JAMM1 is a metalloprotease that removes small ubiquitin-like SAMP tags from proteins. The site on it combined a partly acidic helix, a hydrophobic stretch of strand and several neighbouring loops.

Target sequence: MLELGRAAYDAVLDHARADAPREACGALLGYCEDDRVLVEAVRRVPNVADAPRLTYELDPETTLSVFDEAEATGREVVGFYHSHPAGPAQMSDTDREEASWPGYVYVLASLAARPALLDAWTWTGERFEREAVVLRED

Starting binder, a nanobody: QVQLVESGGGLVQAGGSLRLSCAASGSIRDIDVMGWYRQAPGKERELVAAIDLESGYTYYADSVKGRFTISRDNAKNTVYLQMNSLKPEDTAVYYCAAINLDEFKRYWGQGTQVTVSS

Here is the predicted structure of the unmutated complex.
Amino acid sequence: MLELGRAAYDAVLDHARADAPREACGALLGYCEDDRVLVEAVRRVPNVADAPRLTYELDPETTLSVFDEAEATGREVVGFYHSHPAGPAQMSDTDREEASWPGYVYVLASLAARPALLDAWTWTGERFEREAVVLRED
Amino acid sequence: QVQLVESGGGLVQAGGSLRLSCAASGSIRDIDVMGWYRQAPGKERELVAAIDLESGYTYYADSVKGRFTISRDNAKNTVYLQMNSLKPEDTAVYYCAAINLDEFKRYWGQGTQVTVSS
Repeated sequence: MLELGRAAYDAVLDHARADAPREACGALLGYCEDDRVLVEAVRRVPNVADAPRLTYELDPETTLSVFDEAEATGREVVGFYHSHPAGPAQMSDTDREEASWPGYVYVLASLAARPALLDAWTWTGERFEREAVVLRED
Repeated sequence: QVQLVESGGGLVQAGGSLRLSCAASGSIRDIDVMGWYRQAPGKERELVAAIDLESGYTYYADSVKGRFTISRDNAKNTVYLQMNSLKPEDTAVYYCAAINLDEFKRYWGQGTQVTVSS
């Protein structure tokens, strides 16, 4: 289960809208408690892919800096997100090829959905399965 | 677990060169990003260079652009930092870092001393 405040939810969608038609990507900072992933902050990471309308690649400098921030503030990196500005509201074959460990949560921002939404997915080793997304009061 | 072992540090005169190596071992299958940090006495640790191991995309701090080159040898699970035209201000302990994006974890090496004399 992924739990985040409205501000964090909106921040991911705002990033996806700002970067469209390029895929946006970024990191989620917070904690894991039992079966819950609690998101406290969202950090944008530049997409440095050669074809950013089709895929994403996390900028390595900013990715390392996000880990620096997490350590400095007593938080963890608990996930990553990316967006599909016009593509389907589901994980792609490329997204599947990049997943390695069952049980980790990946967030997809889908701008073509009506309304635009965030989905969370877990890789089972064979397919992505949806996770519950719970909005909390900020 | 991932273990990172740095080597190649030492004493060199200004204008000289050194090549640092960082060998990764253990559960290394899913390491996505590696980088070099440095820390001089009394200063905060700073990122010097980084590389995405799949694409080869690189980053350099402004202070080292044109002098330092990060590279990889995926067959040996090793990343290198070629340091040319060294200056006394490059004197620091250099640390290798690696990120496993699937685990959301960063690993550190123990560090290697680089000393550049005038």

Residues are numbered sequentially along each chain, not by an antibody scheme, and all mutations were in the binder. Every structure and outcome here was computed rather than measured.

At the start, the binder's Val33, Tyr37, Leu47 and Ile99 gathered around the target's helical Leu64. Its CDR2 loop lay near the target's Glu57 and Pro60, while CDR3 reached across to the strand from Val77 to Phe80.

## Design 1: G35W/Y59Q

G35W/Y59Q left the predicted hold on the target far looser than the starting binder's. The binder's Gly35 had grazed the target's Leu64, and its Tyr59 had rested on Glu61. No reliable pose emerged, so the cause was uncertain, though tryptophan may have been too large for a glycine's space.

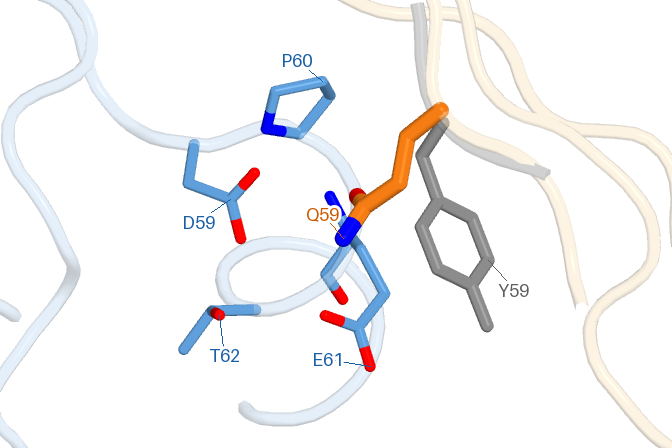
Y59Q laid onto the earlier pose near the target's Asp59, Pro60 and Glu61, with the old side chain gray, the new one orange and target residues blue. Dashes in these pictures mark polar contacts in a single prediction; a bond that most other predictions lack is treated as absent in the text.

## Design 2: E54R/E103Q

Carrying E54R/E103Q, the binder improved in predicted binding and became the running best. Its residue 54 went from no steady contact to brushing the target's Glu98, while Gln103 kept the packing on Tyr104 and added Trp101. Both mutations removed negative charge, which plausibly suited this acidic target.

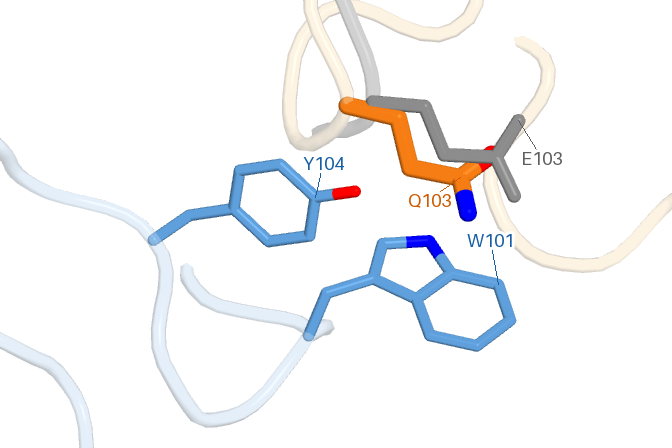
E103Q beside the target's Trp101 and Tyr104.

## Design 3: S55Y/Y57N

S55Y/Y57N diminished modelled binding relative to the running best. The binder's Tyr55 lay against the target's Glu57 without serine's hydrogen bond. Asn57 supplied a bond to that glutamate but lost the tyrosine's contact with Pro60, suggesting that a polar link did not make up for the ring.

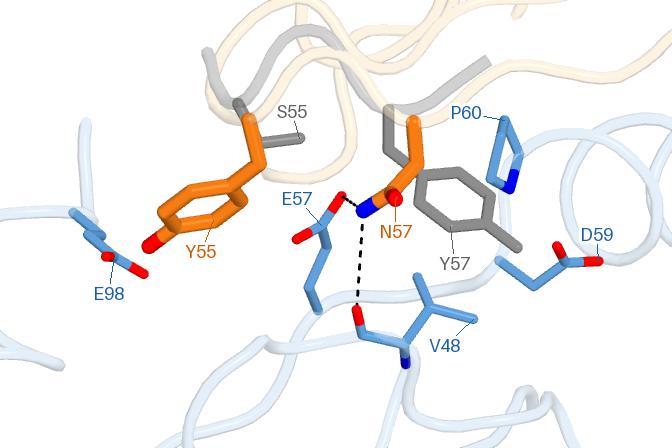
S55Y/Y57N with the target's Val48, Glu57 and Pro60.

## Design 4: Y57W/I99Q

In silico, Y57W/I99Q lowered affinity sharply, and no dependable pose was found. The binder's Tyr57 had covered the target's Val48 and Pro60, and its Ile99 had sat against Thr63, Leu64 and Phe67. A polar glutamine probably suited that greasy patch poorly, although the bulkier tryptophan could also have been responsible.

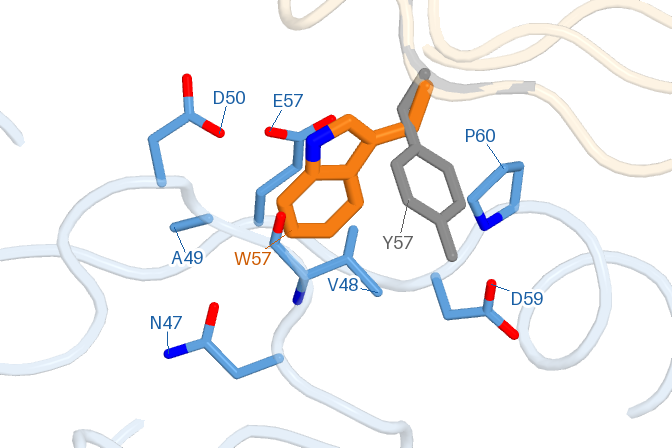
Y57W laid onto the earlier pose near the target's Val48, Glu57 and Pro60.

## Design 5: G35N/R54M

With G35N/R54M installed, the binder was predicted to be far inferior and had no convincing pose. Methionine removed the binder's positive charge near the target's Glu98. Position 35 had also grown again, hinting that there was little room beside the target's Leu64.

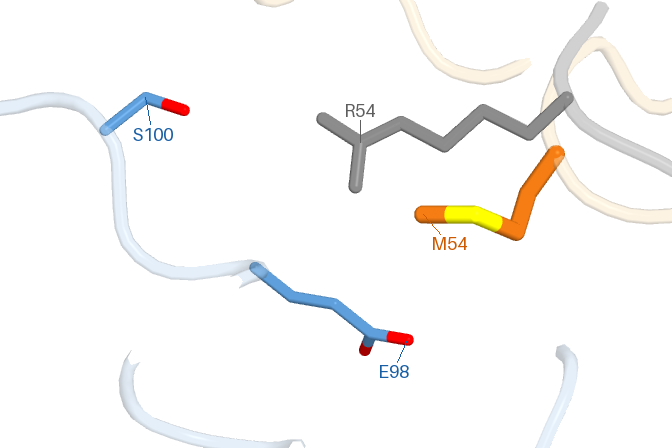
R54M laid onto the earlier pose near the target's Glu98 and Ser100.

## Design 6: I51R/R54W/S55P

I51R/R54W/S55P loosened the computed hold compared with the running best. The binder's residue 51 still only skimmed the target's Pro60, and Trp54 found no steady partner. Pro55 touched the target's Glu57 but, having neither a hydroxyl nor a backbone NH, could not donate a hydrogen bond to it.

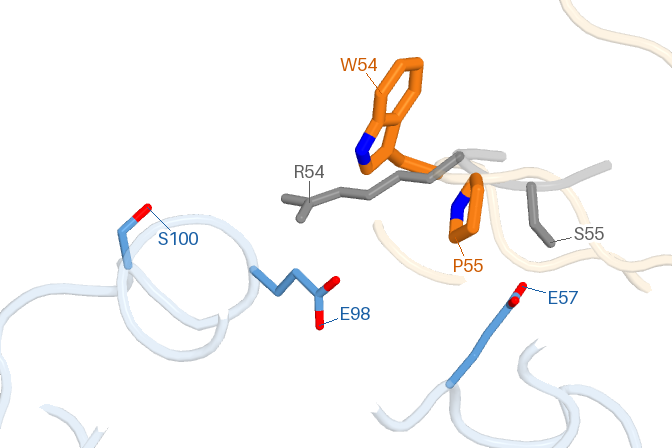
R54W and S55P near the target's Glu57, Glu98 and Ser100.

## Design 7: D52A/L101V

D52A/L101V improved predicted binding, making this the new running best. The binder's Asp52 had sat close to the target's Glu57, like charge against like. Alanine removed that likely repulsion and packed on both Glu57 and Pro60. The binder's shorter Val101 kept the target's Phe80 but let go of Leu58, so charge relief seemed the likelier explanation, though it was not tested alone.

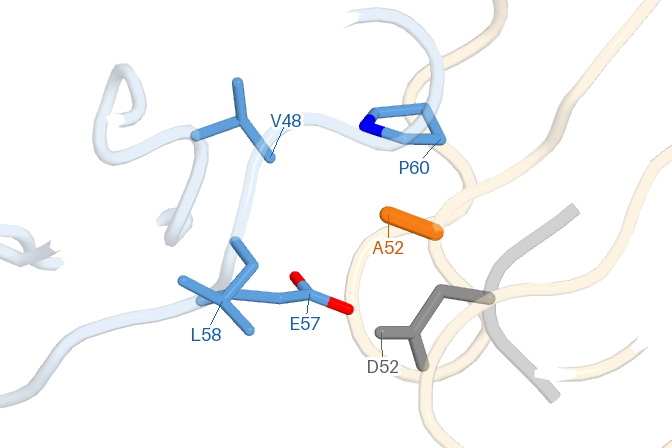
D52A beside the target's Glu57 and Pro60.

## Design 8: R29H/V33F/A52P

Modelled binding was greatly diminished by R29H/V33F/A52P. The binder's Arg29 had hydrogen-bonded to the target backbone at Glu97 and Ala99, whereas histidine made no lasting contact. Phe33 reached the target's Leu58 but left Leu64, and Pro52 kept Pro60 but lost Glu57. Any of these losses could have mattered.

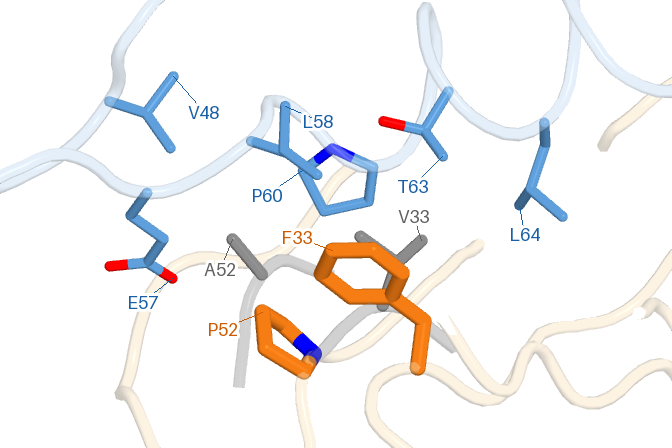
V33F and A52P with the target's Glu57, Leu58, Pro60 and Leu64.

## Design 9: S55E/Y59D

In silico, S55E/Y59D left affinity about the same, and the running best stood. The binder's Glu55 gained a hydrogen bond to the backbone of the target's Asp50, and its Asp59 gained one to the backbone of Glu61. Both also lay near acidic target side chains, so repulsion may have cancelled the new bonds.

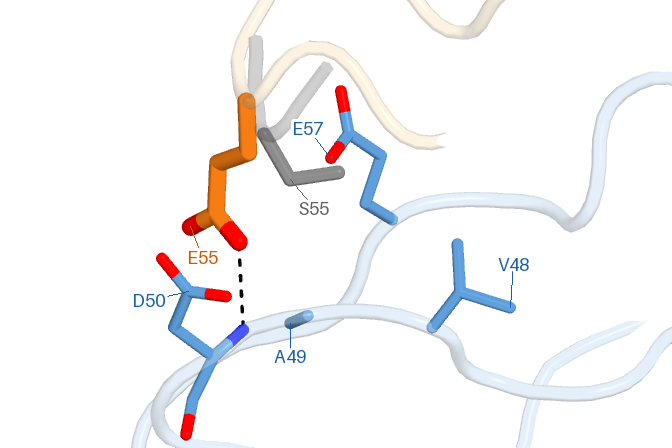
S55E among the target's Val48, Ala49, Asp50 and Glu57.

## Design 10: A50I/D102E

With A50I/D102E in place, the binder was expected to be much weaker, and it docked differently. Its Ile50 spread from the target's Pro60 onto Glu61 and Leu64. Its Glu102 made no steady contact, where aspartate had hydrogen-bonded to the target's Ser100 and Tyr106. Either larger side chain might have displaced the binder.

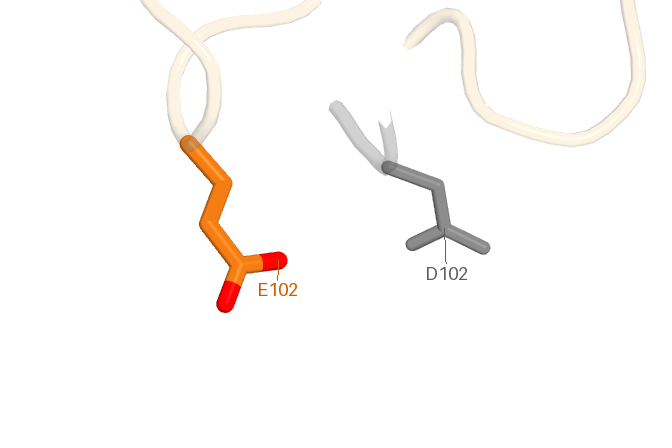
D102E with the old binder laid onto the new pose, where no target residue is near enough to draw.

## Design 11: R29K/V33F/Q103F

R29K/V33F/Q103F left the predicted grip far looser. The binder's Lys29 lost the arginine's hydrogen bonds, while Phe103 kept the same target neighbours as glutamine. Phe33 again traded the target's Leu64 for Leu58, and the binder's Ala50 and Ala52 came off Pro60, suggesting that the ring propped the surfaces apart.

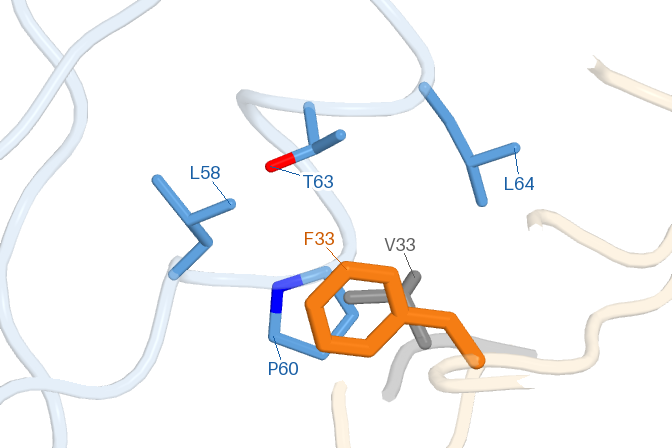
V33F against the target's Leu58, Pro60, Thr63 and Leu64.

## Design 12: S27Q/V33I/D102A

Carrying S27Q/V33I/D102A, the binder improved in modelled binding and took over as the running best. Its Gln27 stayed on the target's Trp101, and Ile33 added Leu58 without surrendering Leu64. Ala102 gave up the aspartate's side-chain hydrogen bonds but still packed on the target's Trp101 and bonded to Tyr106 through its own backbone. Fuller packing and one less negative charge could both have helped.

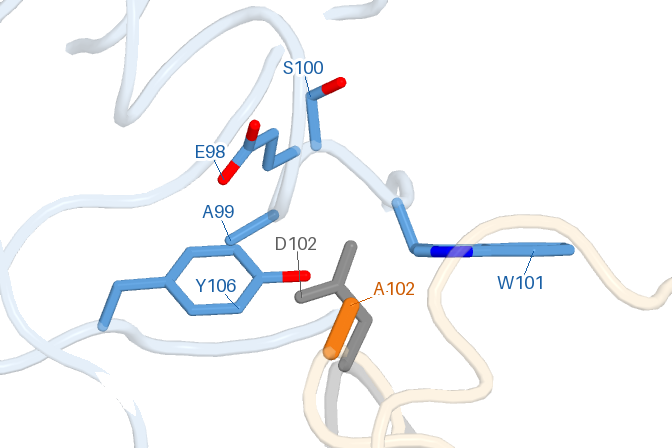
D102A near the target's Ser100, Trp101 and Tyr106.

## Design 13: I33V/A102M

Predicted binding was essentially unaffected by I33V/A102M, so neither mutation was kept. The binder's Val33 lost the target's Leu58, while Met102 added packing on Glu98, Ala99 and Tyr106. The two changes may have offset each other, or neither may have mattered much.

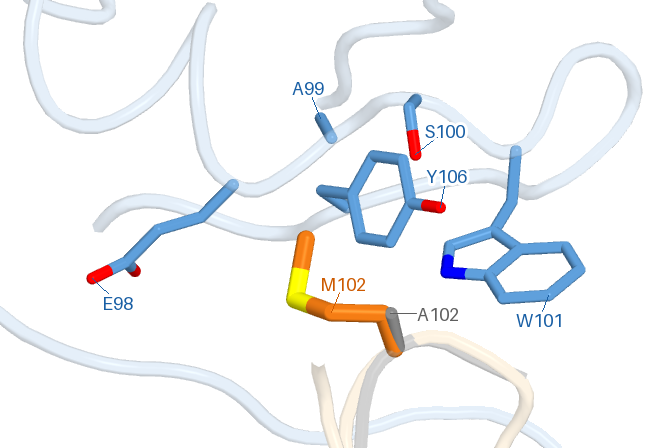
A102M with the target's Glu98, Ala99, Trp101 and Tyr106.

## Design 14: R29V/L53M

In silico, R29V/L53M barely altered affinity and did not replace the running best. By then the binder's Arg29 only brushed the target's Ser100 and Trp101, so valine had little to lose. Its Met53, like the leucine, just grazed the target's Glu57.

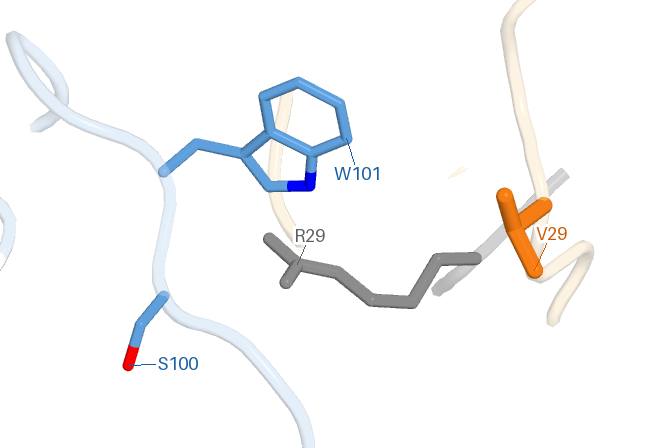
R29V near the target's Ser100 and Trp101.

## Design 15: F104Y/R106K

With F104Y/R106K installed, the binder was predicted to be inferior. Its Tyr104 kept the strand contacts and hydrogen-bonded to the backbone of the target's Val105, but no longer packed on Tyr106. Its Lys106 kept a salt bridge to the target's Asp68 while losing the one to Glu71 and a hydrogen bond to the Leu64 backbone. Arginine's broad, forked tip probably served these partners better.

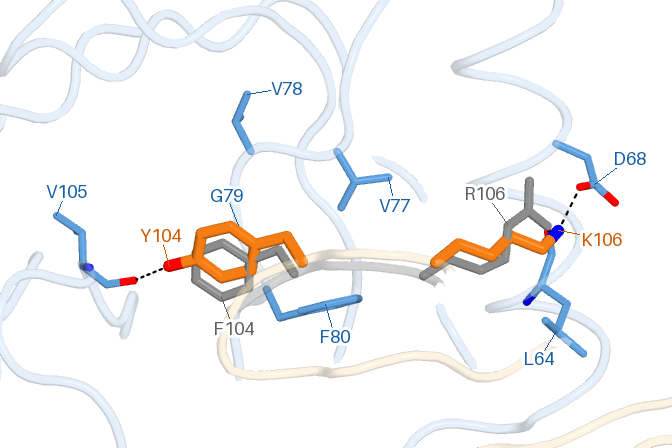
F104Y/R106K with the target's Leu64, Asp68, Val77 to Phe80 and Val105.

## Design 16: S55G/N100F/R106S

S55G/N100F/R106S left the computed hold far looser and shifted the pose. The binder's Gly55 lost serine's hydrogen bonds to the target's Val48 and Glu57, and Phe100 lost a faint contact with Trp101. Ser106 made none of the arginine's contacts, so the binder had apparently shed polar anchors in two loops at once.

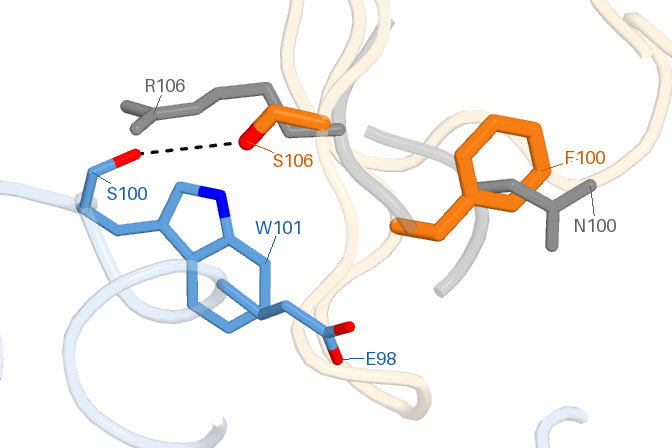
N100F and R106S, with the old binder laid onto the new pose, shown with the target's Glu98, Ser100 and Trp101.

## Design 17: Y59L/R106N

Carrying Y59L/R106N, the binder was severely impaired in predicted binding, with no trustworthy pose. Leucine replaced the binder's ring on the target's Glu61, and neutral asparagine could not form salt bridges to Asp68 and Glu71. Since position 59 had tolerated aspartate in design 9, the missing arginine was the stronger suspect.

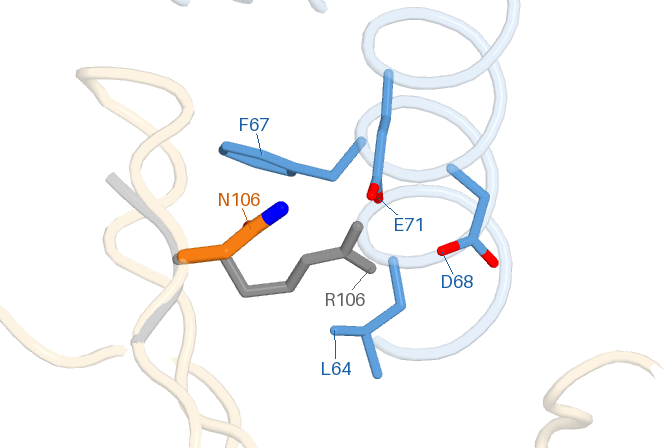
R106N laid onto the earlier pose near the target's Leu64, Phe67, Asp68 and Glu71.

## Design 18: D32T/Y59R/F104S

D32T/Y59R/F104S diminished modelled binding. The binder's Thr32 lost a marginal contact with the target's Glu57, and Arg59 gained a salt bridge to Asp59. Its Ser104 hydrogen-bonded to the backbone of the target's Gly79 but packed only on Val77. The lost aromatic coverage probably outweighed the new polar links.

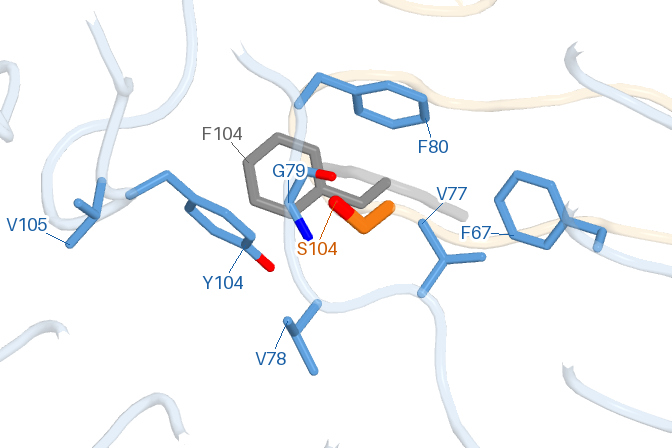
F104S beside the target's Val77 to Phe80 and Tyr104.

## What the target wants

The best overall was design 12, which carried S27Q/V33I/D52A/E54R/L101V/D102A/E103Q. It had a confidently modelled interface and was predicted to bind far better than the starting nanobody.

Final sequence: QVQLVESGGGLVQAGGSLRLSCAASGQIRDIDIMGWYRQAPGKERELVAAIALRSGYTYYADSVKGRFTISRDNAKNTVYLQMNSLKPEDTAVYYCAAINVAQFKRYWGQGTQVTVSS

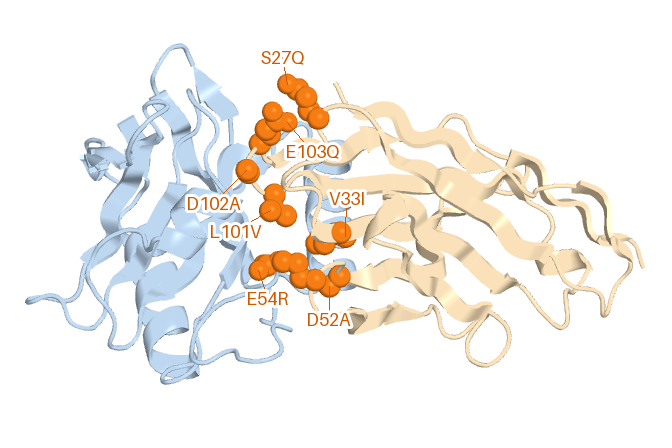
The whole final complex, with the target pale blue, the binder pale orange and side chains that differ from the start as orange spheres.

Mutations always came in groups, so single-position preferences remain inferences. The predictions favor a hydrophobic centre: isoleucine or valine at binder position 33 and Ile99 against the target's helix around Leu64, Tyr57 over Val48 and Pro60, and Phe104 across the Val77 to Phe80 strand.

Around that centre, they favor partners for the target's acids. The binder's Arg106 and framework Arg45 paired with Asp68 and Glu71, its Arg54 with Glu98, and its Ser55 hydrogen-bonded to Glu57. Every design that replaced Arg106 was predicted to bind more weakly, even with lysine.

Each predicted improvement also removed an acidic binder residue, favoring neutral side chains at 52, 102 and 103 and a basic one at 54. The models argue against enlarging the binder's Gly35, putting phenylalanine at 33, or trading the hydrophobic side chains at 57, 99 and 104 for polar ones.